Q: A tyrosine sits where a short loop runs into a helix on this target, a bacterial DNA-binding transcriptional regulator. What does an antibody Fv need to fit around it?

The target sequence is: MKRRDTGRPATAADESARRAEAQTELARALAAVADPDQMTAFLIDLCTPAELEALADRWSVVPLLADGVSYRQVHEQTGVSVTTVGRVARSLEHGTGGYRQVLEQCRGELEQNREAALARDHSEAGPGPGDPTLRHTRGAQPATG

The starting Fv is: VH: QVQLQESGPGLVKPSETLSLTCTVSGFSIKKYVWHWVRQAPGKGLEWLGVIRPYGRLYYNTPFTSRLTISVDTSKNQFSLKLSSVTAADTAVYYCARSDMLQFDHWGQGTLVTVSS VL: EIVLTQSPDFQSVTPKEKVTITCRASQSVLDMVHWYQQKPDQSPKLLIKHASTLNSGIPSRFSGSGSGTDFTLTINSLEAEDAATYYCQQPFSHPFTFGQGTKLEIK

This is the structural model for those sequences.
Amino acid sequence: MKRRDTGRPATAADESARRAEAQTELARALAAVADPDQMTAFLIDLCTPAELEALADRWSVVPLLADGVSYRQVHEQTGVSVTTVGRVARSLEHGTGGYRQVLEQCRGELEQNREAALARDHSEAGPGPGDPTLRHTRGAQPATG
Amino acid sequence: QVQLQESGPGLVKPSETLSLTCTVSGFSIKKYVWHWVRQAPGKGLEWLGVIRPYGRLYYNTPFTSRLTISVDTSKNQFSLKLSSVTAADTAVYYCARSDMLQFDHWGQGTLVTVSS
Amino acid sequence: EIVLTQSPDFQSVTPKEKVTITCRASQSVLDMVHWYQQKPDQSPKLLIKHASTLNSGIPSRFSGSGSGTDFTLTINSLEAEDAATYYCQQPFSHPFTFGQGTKLEIK
């Protein structure tokens, strides 16, 4: 939404400063919400369905790229286009550090959850996913589970 | 300063198992993705596989029946085992870190010779 | 598997000349090509990320370009220390693969 004209034409610098201020105000609103369910409700109100889908797609790519999943396999796992995956990767490398900072914050909790799930499954699975030829002697565990 | 150091026997007999360990210092092994890459004498680089602690691992297709990569987070180490070796497995073996699929840190490399 | 074919395999070069090395992928890898430099008896060193982005600490005489299947590494004013073998690498699809290498020697 454009700001109301106050009698002086806005310059490109004035508009850039206004956009930066509006972005900061939005960031403060987002940072005020600690509960994920409340954040989901806010994002649903704030975004069109397409906008929210695009944001969620970009975030879903970040942990997978950090885990060393190839771009093609990220596409296969998430449905996110390979072109979008590539753009996220470049932002992770050359952006402001925002993805990396949030990933680090989330990584500890996410790794603990994955570790708990994998520990329950580890007694049944081989050493590596997606290759049945890798299920040799390590699969000969007792049937106590 | 992240440093990677390969260790293990430099000589392995044919049909036996090649076993190497990469010791990581200066950073937690849990935060990154770890690779093994090899280079036969006078030849190019060959990617062997990748592991993330508590995550999935992938092996290069020719090695799927012989290769095991594992991680020991308590020792900040990850390891390579390659079974049923032949002279074709003679190479310099590198451990490497990747961050967003780029190999940004490499060990010094260790030569493993497969010979009677 | 994505095959990366480099050209030339070997080149003898004079300091201050411009050097061009190519890498051709057997199928499109978008801009997902990295370049590495390996000096004799040393580990590889990352030069260029995602076809065109210079890695931190790499001299500006190095540059990269390309997308899809055709990629180029350029050294605009060769220095003696640039004598090495250069590899392209794709992280687009497993298995990750390298080109066969291009060896540069100084005349």

A: The answers come from computation: every structure and every change in binding is predicted, and none is confirmed by measurement. Numbering runs sequentially along each chain. Antibody residues are marked heavy or light, and all others are the target's. Each step modifies the parent sequence, the best design so far.

Q: What comes of heavy P53N/L101N with light S93M?

A: It ranks lower, so the start remains the parent sequence. Neither design can be placed reliably on the target, leaving no contacts to explain the loss.

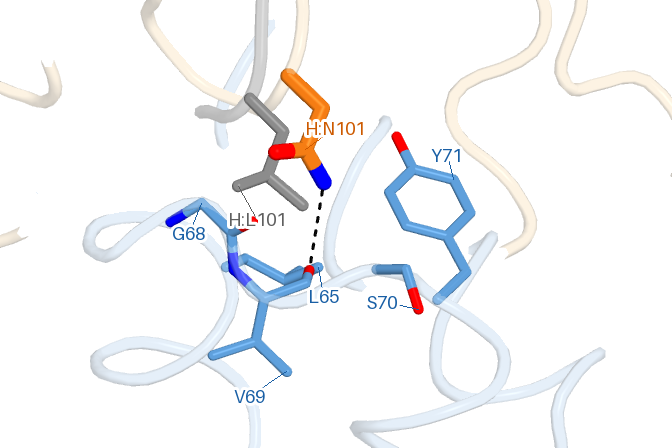
Heavy L101N near target Val69 and Tyr71, with the old side chain gray, the new one orange and target residues blue. Here and below, any dashes link polar atoms that lie close in one sampled model; the text counts only contacts that most of the models share.

Q: And heavy M100F with light P91I?

A: Predicted binding is improved, and both replacements are kept. A definite pose emerges: heavy Phe100 nestles against Leu65, Ala66, Leu92, Arg100 and Leu103, while light Ile91 rests on Tyr71. A rigid aromatic ring plausibly suits that mostly hydrophobic patch, though either replacement could be responsible.

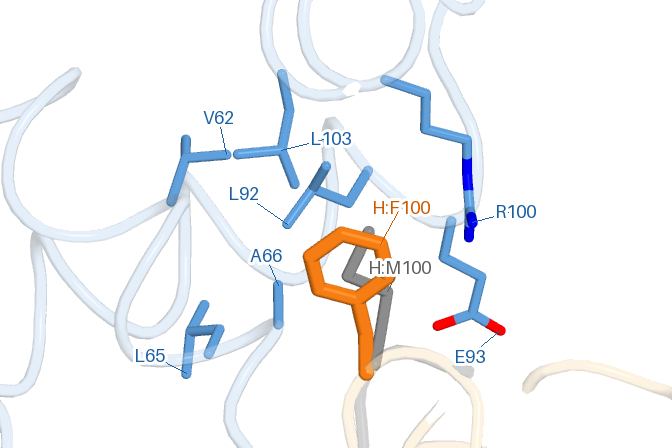
Heavy M100F among target Leu65, Leu92 and Leu103.

Q: What about heavy Y58N with light M32A?

A: This outperforms in silico and becomes the parent sequence. Heavy position 58 has no lasting contact before or after. Light Ala32 keeps methionine's contact with Tyr71 but not Gly86. The Fv shifts, bringing heavy Leu101 onto Val69 and breaking light Lys49's salt bridge with Glu93. The smaller side chain may let it settle better.

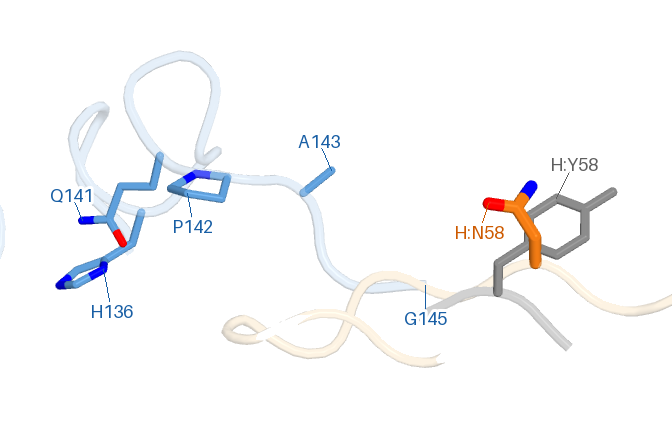
Heavy Y58N with target His136, Gln141 and Pro142.

Q: How does heavy R52F with light S93D fare?

A: It is a predicted loss and is dropped. In a shifted pose, light Asp93 trades serine's hydrogen bond to Arg72 for a salt bridge. Heavy Phe52 touches Asp67 and Gly68 but cannot donate arginine's hydrogen bonds to their backbone, which is the likelier cost.

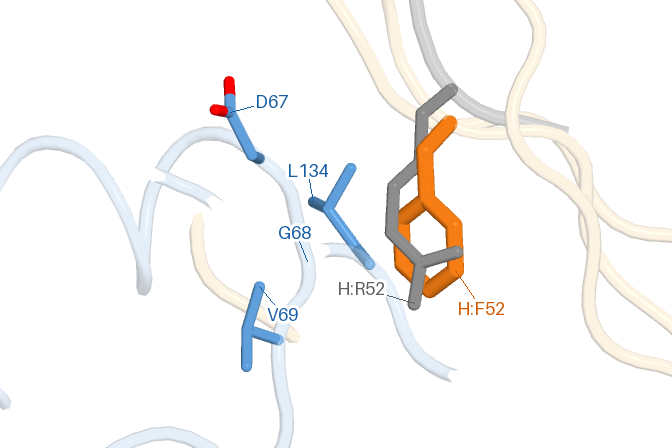
Heavy R52F beside target Asp67 and Gly68, with the old binder laid onto the new pose.

Q: Heavy V33A/Y54D with light F92Y?

A: Predicted binding is essentially unchanged, so the parent sequence stays. Light Tyr92 preserves phenylalanine's packing and backbone hydrogen bonds with Tyr71 and Arg72. Heavy Ala33 only grazes Asp67 and Gly68, where valine packs, and heavy Asp54 gives up faint contacts with Glu111 and Arg114. Elsewhere, added packing may offset lost hydrogen bonds.

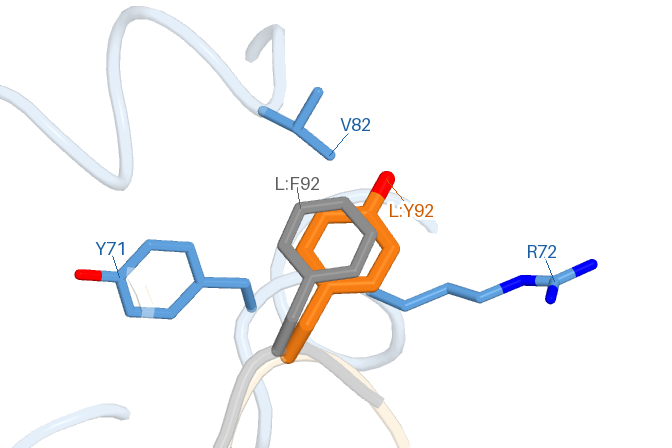
Light F92Y with target Tyr71, Arg72 and Val82.

Q: What does heavy V33I/D99E/L101V do?

A: It underperforms in silico and is set aside. Heavy Glu99 retains the salt bridge to Arg100, but heavy Ile33 loses Gly68, and the shorter heavy Val101 loses Val69 and Tyr71. Heavy Phe100 also slips off Leu65, so poorer packing is a reasonable explanation.

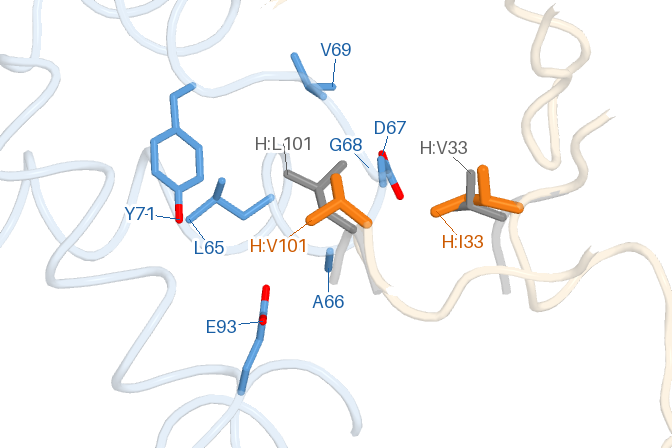
Heavy V33I/L101V near target Asp67, Gly68 and Val69.

Q: And heavy Y54W/R56Y?

A: It ranks about level and is not adopted. Glancing contacts give way to packing, heavy Trp54 on Arg114 and heavy Tyr56 on Gly68 and Val69. However, the altered pose puts heavy Arg52 near Arg107, where repulsion may cancel any benefit.

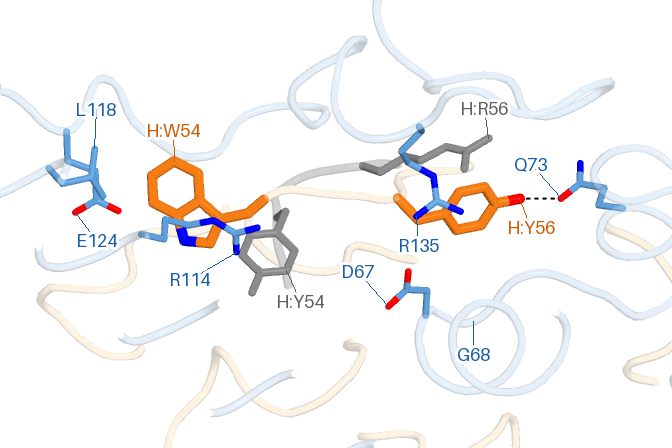
Heavy Y54W/R56Y with target Gly68 and Arg114, the old binder overlaid on the new pose.

Q: What about heavy R52Y/R56K with light I91P?

A: The modelled interaction gets weaker, and the parent sequence stands. Heavy Tyr52 hydrogen-bonds to the backbone of Gly68 but, unlike arginine, not Asp67. Heavy Lys56 meets Ala143 instead of brushing Gln77, and light Pro91 scarcely reaches Tyr71. Looser holds on Asp67 and Tyr71 could both matter.

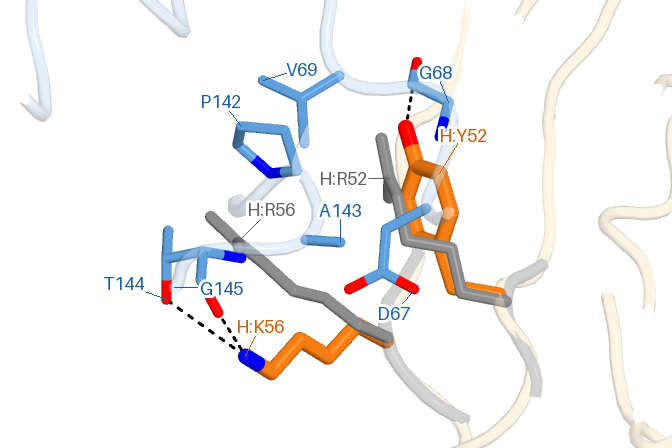
Heavy R52Y/R56K with target Asp67, Gly68 and Ala143, the old binder overlaid on the new pose.

Q: Heavy R52Y/Y54L/F100L?

A: It ranks far lower and is discarded. No reliable pose remains. Leucine may fill the patch around Leu65 and Leu92 less well than heavy Phe100, but heavy Arg52 disappears too, so the cause is uncertain.

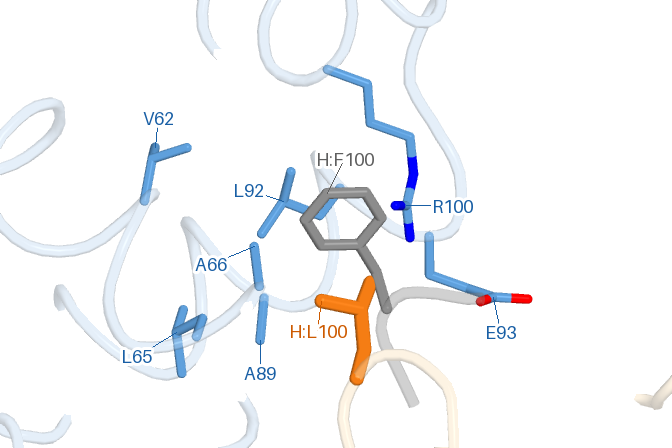
Heavy F100L among target Val62, Leu65 and Leu92.

Q: How about heavy R52K/F100D?

A: Predicted binding is sharply reduced, so neither is kept. Again the Fv has no dependable placement. A carboxylate should be costly to bury among the target's leucines, and lysine may not reproduce arginine's backbone hydrogen bonds.

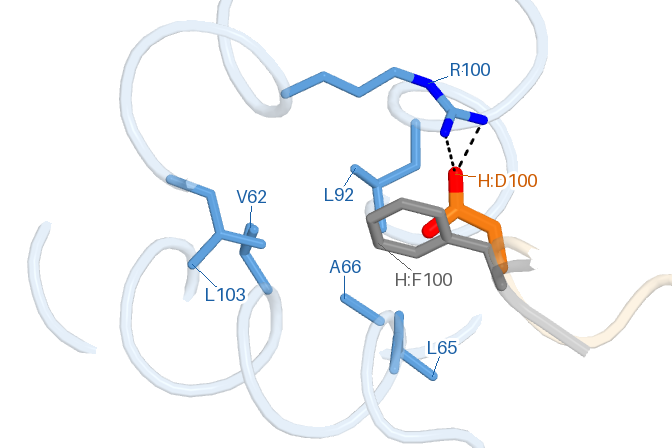
Heavy F100D with target Leu65, Leu92 and Arg100.

Q: What happens with heavy R56L/L101Y?

A: A large predicted loss rules it out. Heavy Leu56 picks up Gly68, while heavy Tyr101 keeps leucine's contacts, adds Leu65 and hydrogen-bonds to the backbone of Val69 and Ser70. The pose moves and light Thr53 loses its bond to Glu93, but the contacts do not explain so large a drop.

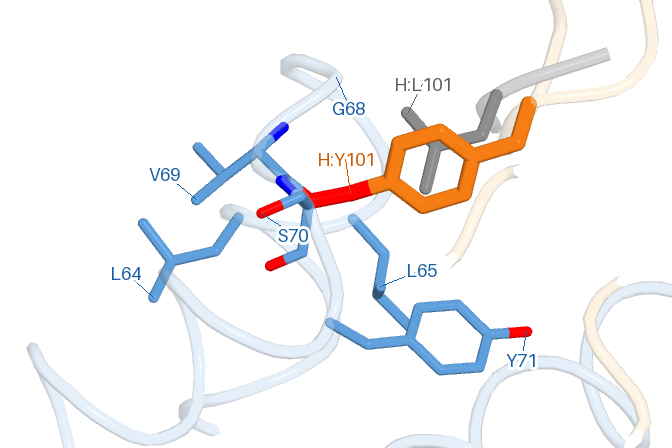
Heavy L101Y beside target Leu65, Val69 and Ser70.

Q: And heavy L57Y with light T53R?

A: This step is neutral in silico, leaving the parent sequence in place. Heavy position 57 makes no stable contact either way. Light Arg53 keeps threonine's hydrogen bond to His94 but not Glu93, which pairs with light Lys49 as the pose adjusts, perhaps compensating.

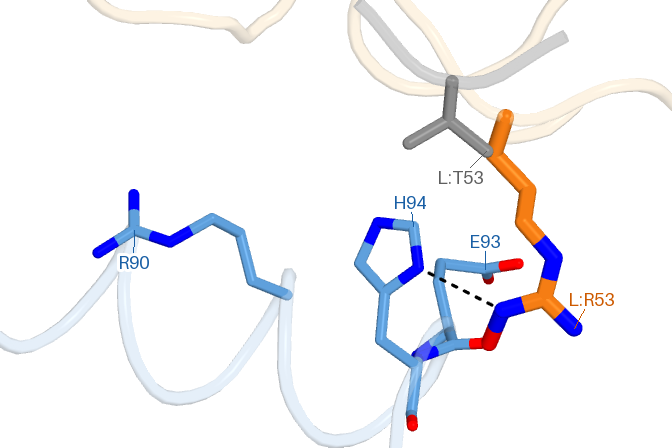
Light T53R near target Glu93 and His94.

Q: Light T53G/F92L?

A: It ranks lower and is dropped. Light Gly53 has no side chain to reach Glu93 or His94. In the shifted pose, light Leu92 keeps the backbone hydrogen bonds but loses the ring's packing on Arg72 and Val82. Either loss could contribute.

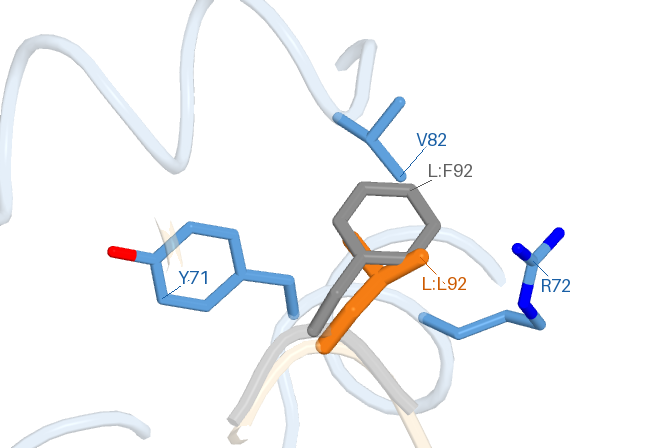
Light F92L with target Tyr71, Arg72 and Val82.

Q: What of heavy V33Y/F100Y?

A: The modelled interaction gets much weaker, so the parent sequence holds. Heavy Tyr33 adds a hydrogen bond to the Asp67 backbone, but heavy Tyr100 loses Val62. The Fv moves, placing heavy Arg52 near Arg107 and breaking the bonds from light His50 and light Thr53 to Glu93. A hydroxyl in the hydrophobic patch, or extra bulk at heavy position 33, may be to blame.

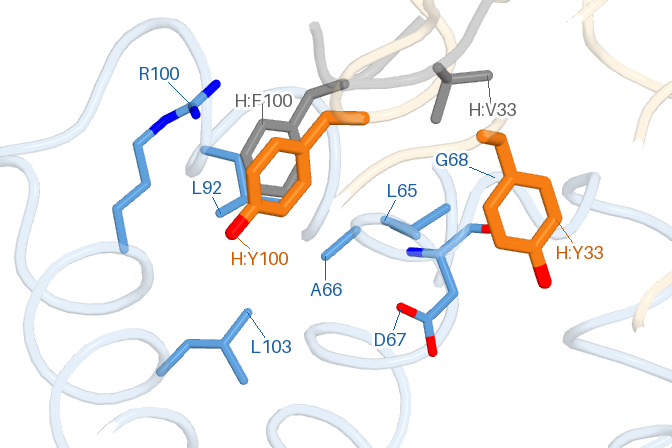
Heavy V33Y/F100Y with target Leu65, Asp67 and Leu92.

Q: And heavy Y54D with light S93D/H94Y?

A: It brings a predicted gain, and all are carried forward. Where histidine meets only Ser70, light Tyr94 lies against Val69, Ser70 and Gln73 and hydrogen-bonds to the backbone of Gly68 and Ser70. Light Asp93 forms a salt bridge with Arg72, and heavy Arg56 gains one with Asp67. Heavy Asp54 has no lasting contact, and heavy Leu101 loses Val69 and Tyr71. The other replacements appear in earlier neutral or losing steps, which suggests light Tyr94 matters, but no variant isolates it.

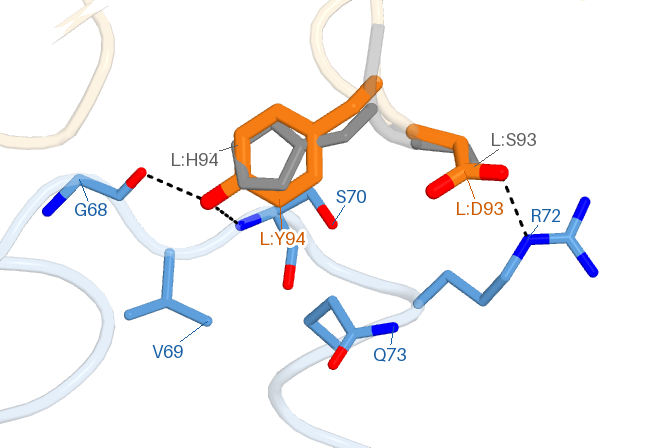
Light S93D/H94Y with target Gly68, Ser70 and Arg72.

Q: What about heavy L101T with light F96Y?

A: It underperforms in silico and is not kept. Light Tyr96 still touches Ser70 and adds hydrogen bonds to the backbone there and at Gly68. Yet heavy Thr101 loses leucine's packing on Gly68, and heavy Val33 and heavy Arg52 also let go of that glycine. The new bonds may simply displace better contacts.

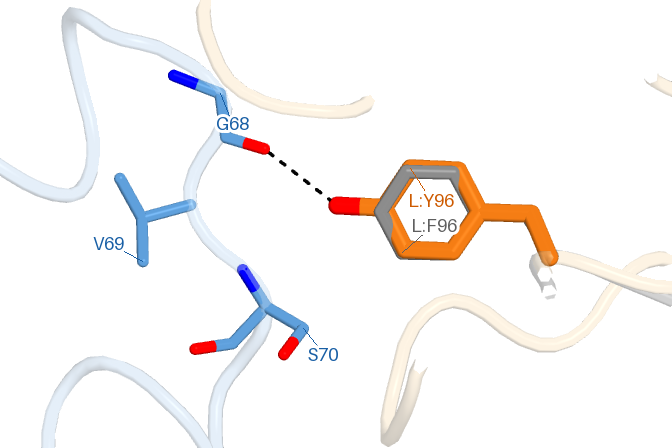
Light F96Y beside target Gly68, Val69 and Ser70.

Q: Which design is best overall?

A: The one carrying heavy Y54D/Y58N/M100F and light M32A/P91I/S93D/H94Y. It ranks far above the start, with a moderately confident predicted interface.

Its sequence is: VH: QVQLQESGPGLVKPSETLSLTCTVSGFSIKKYVWHWVRQAPGKGLEWLGVIRPDGRLNYNTPFTSRLTISVDTSKNQFSLKLSSVTAADTAVYYCARSDFLQFDHWGQGTLVTVSS VL: EIVLTQSPDFQSVTPKEKVTITCRASQSVLDAVHWYQQKPDQSPKLLIKHASTLNSGIPSRFSGSGSGTDFTLTINSLEAEDAATYYCQQIFDYPFTFGQGTKLEIK

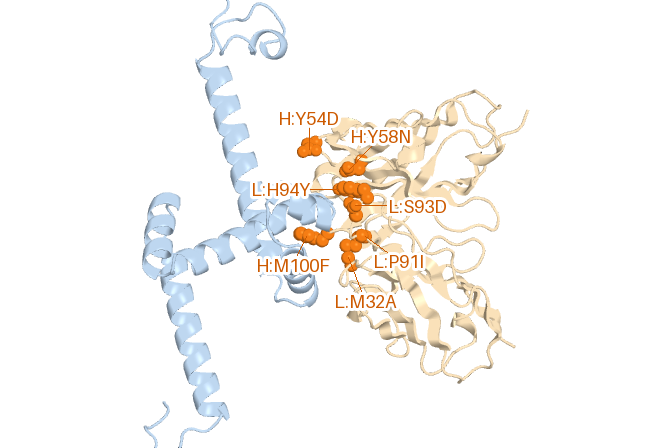
The whole final complex, target pale blue and binder pale orange, with side chains that differ from the start as orange spheres.

Q: So what does this target want from a binder?

A: The predictions favor heavy Phe100 in the hydrophobic patch around Leu65 and Leu92. Around Tyr71 they favor a small light Ala32, an aliphatic light Ile91 and an aromatic ring at light position 92. The backbone from Asp67 to Ser70 suits hydrogen-bond donors, heavy Arg52 and light Tyr94, with heavy Val33 and heavy Leu101 packing alongside. Opposite charges complete the fit: heavy Asp99 with Arg100, heavy Arg56 with Asp67, light Asp31 with Arg90, light Lys49 with Glu93 and light Asp93 with Arg72.

Because replacements come in groups, individual roles remain inferences. Still, every step that replaces heavy Arg52, heavy Phe100 or heavy Leu101 ranks lower, so the predictions argue against trading them away, even for new hydrogen bonds.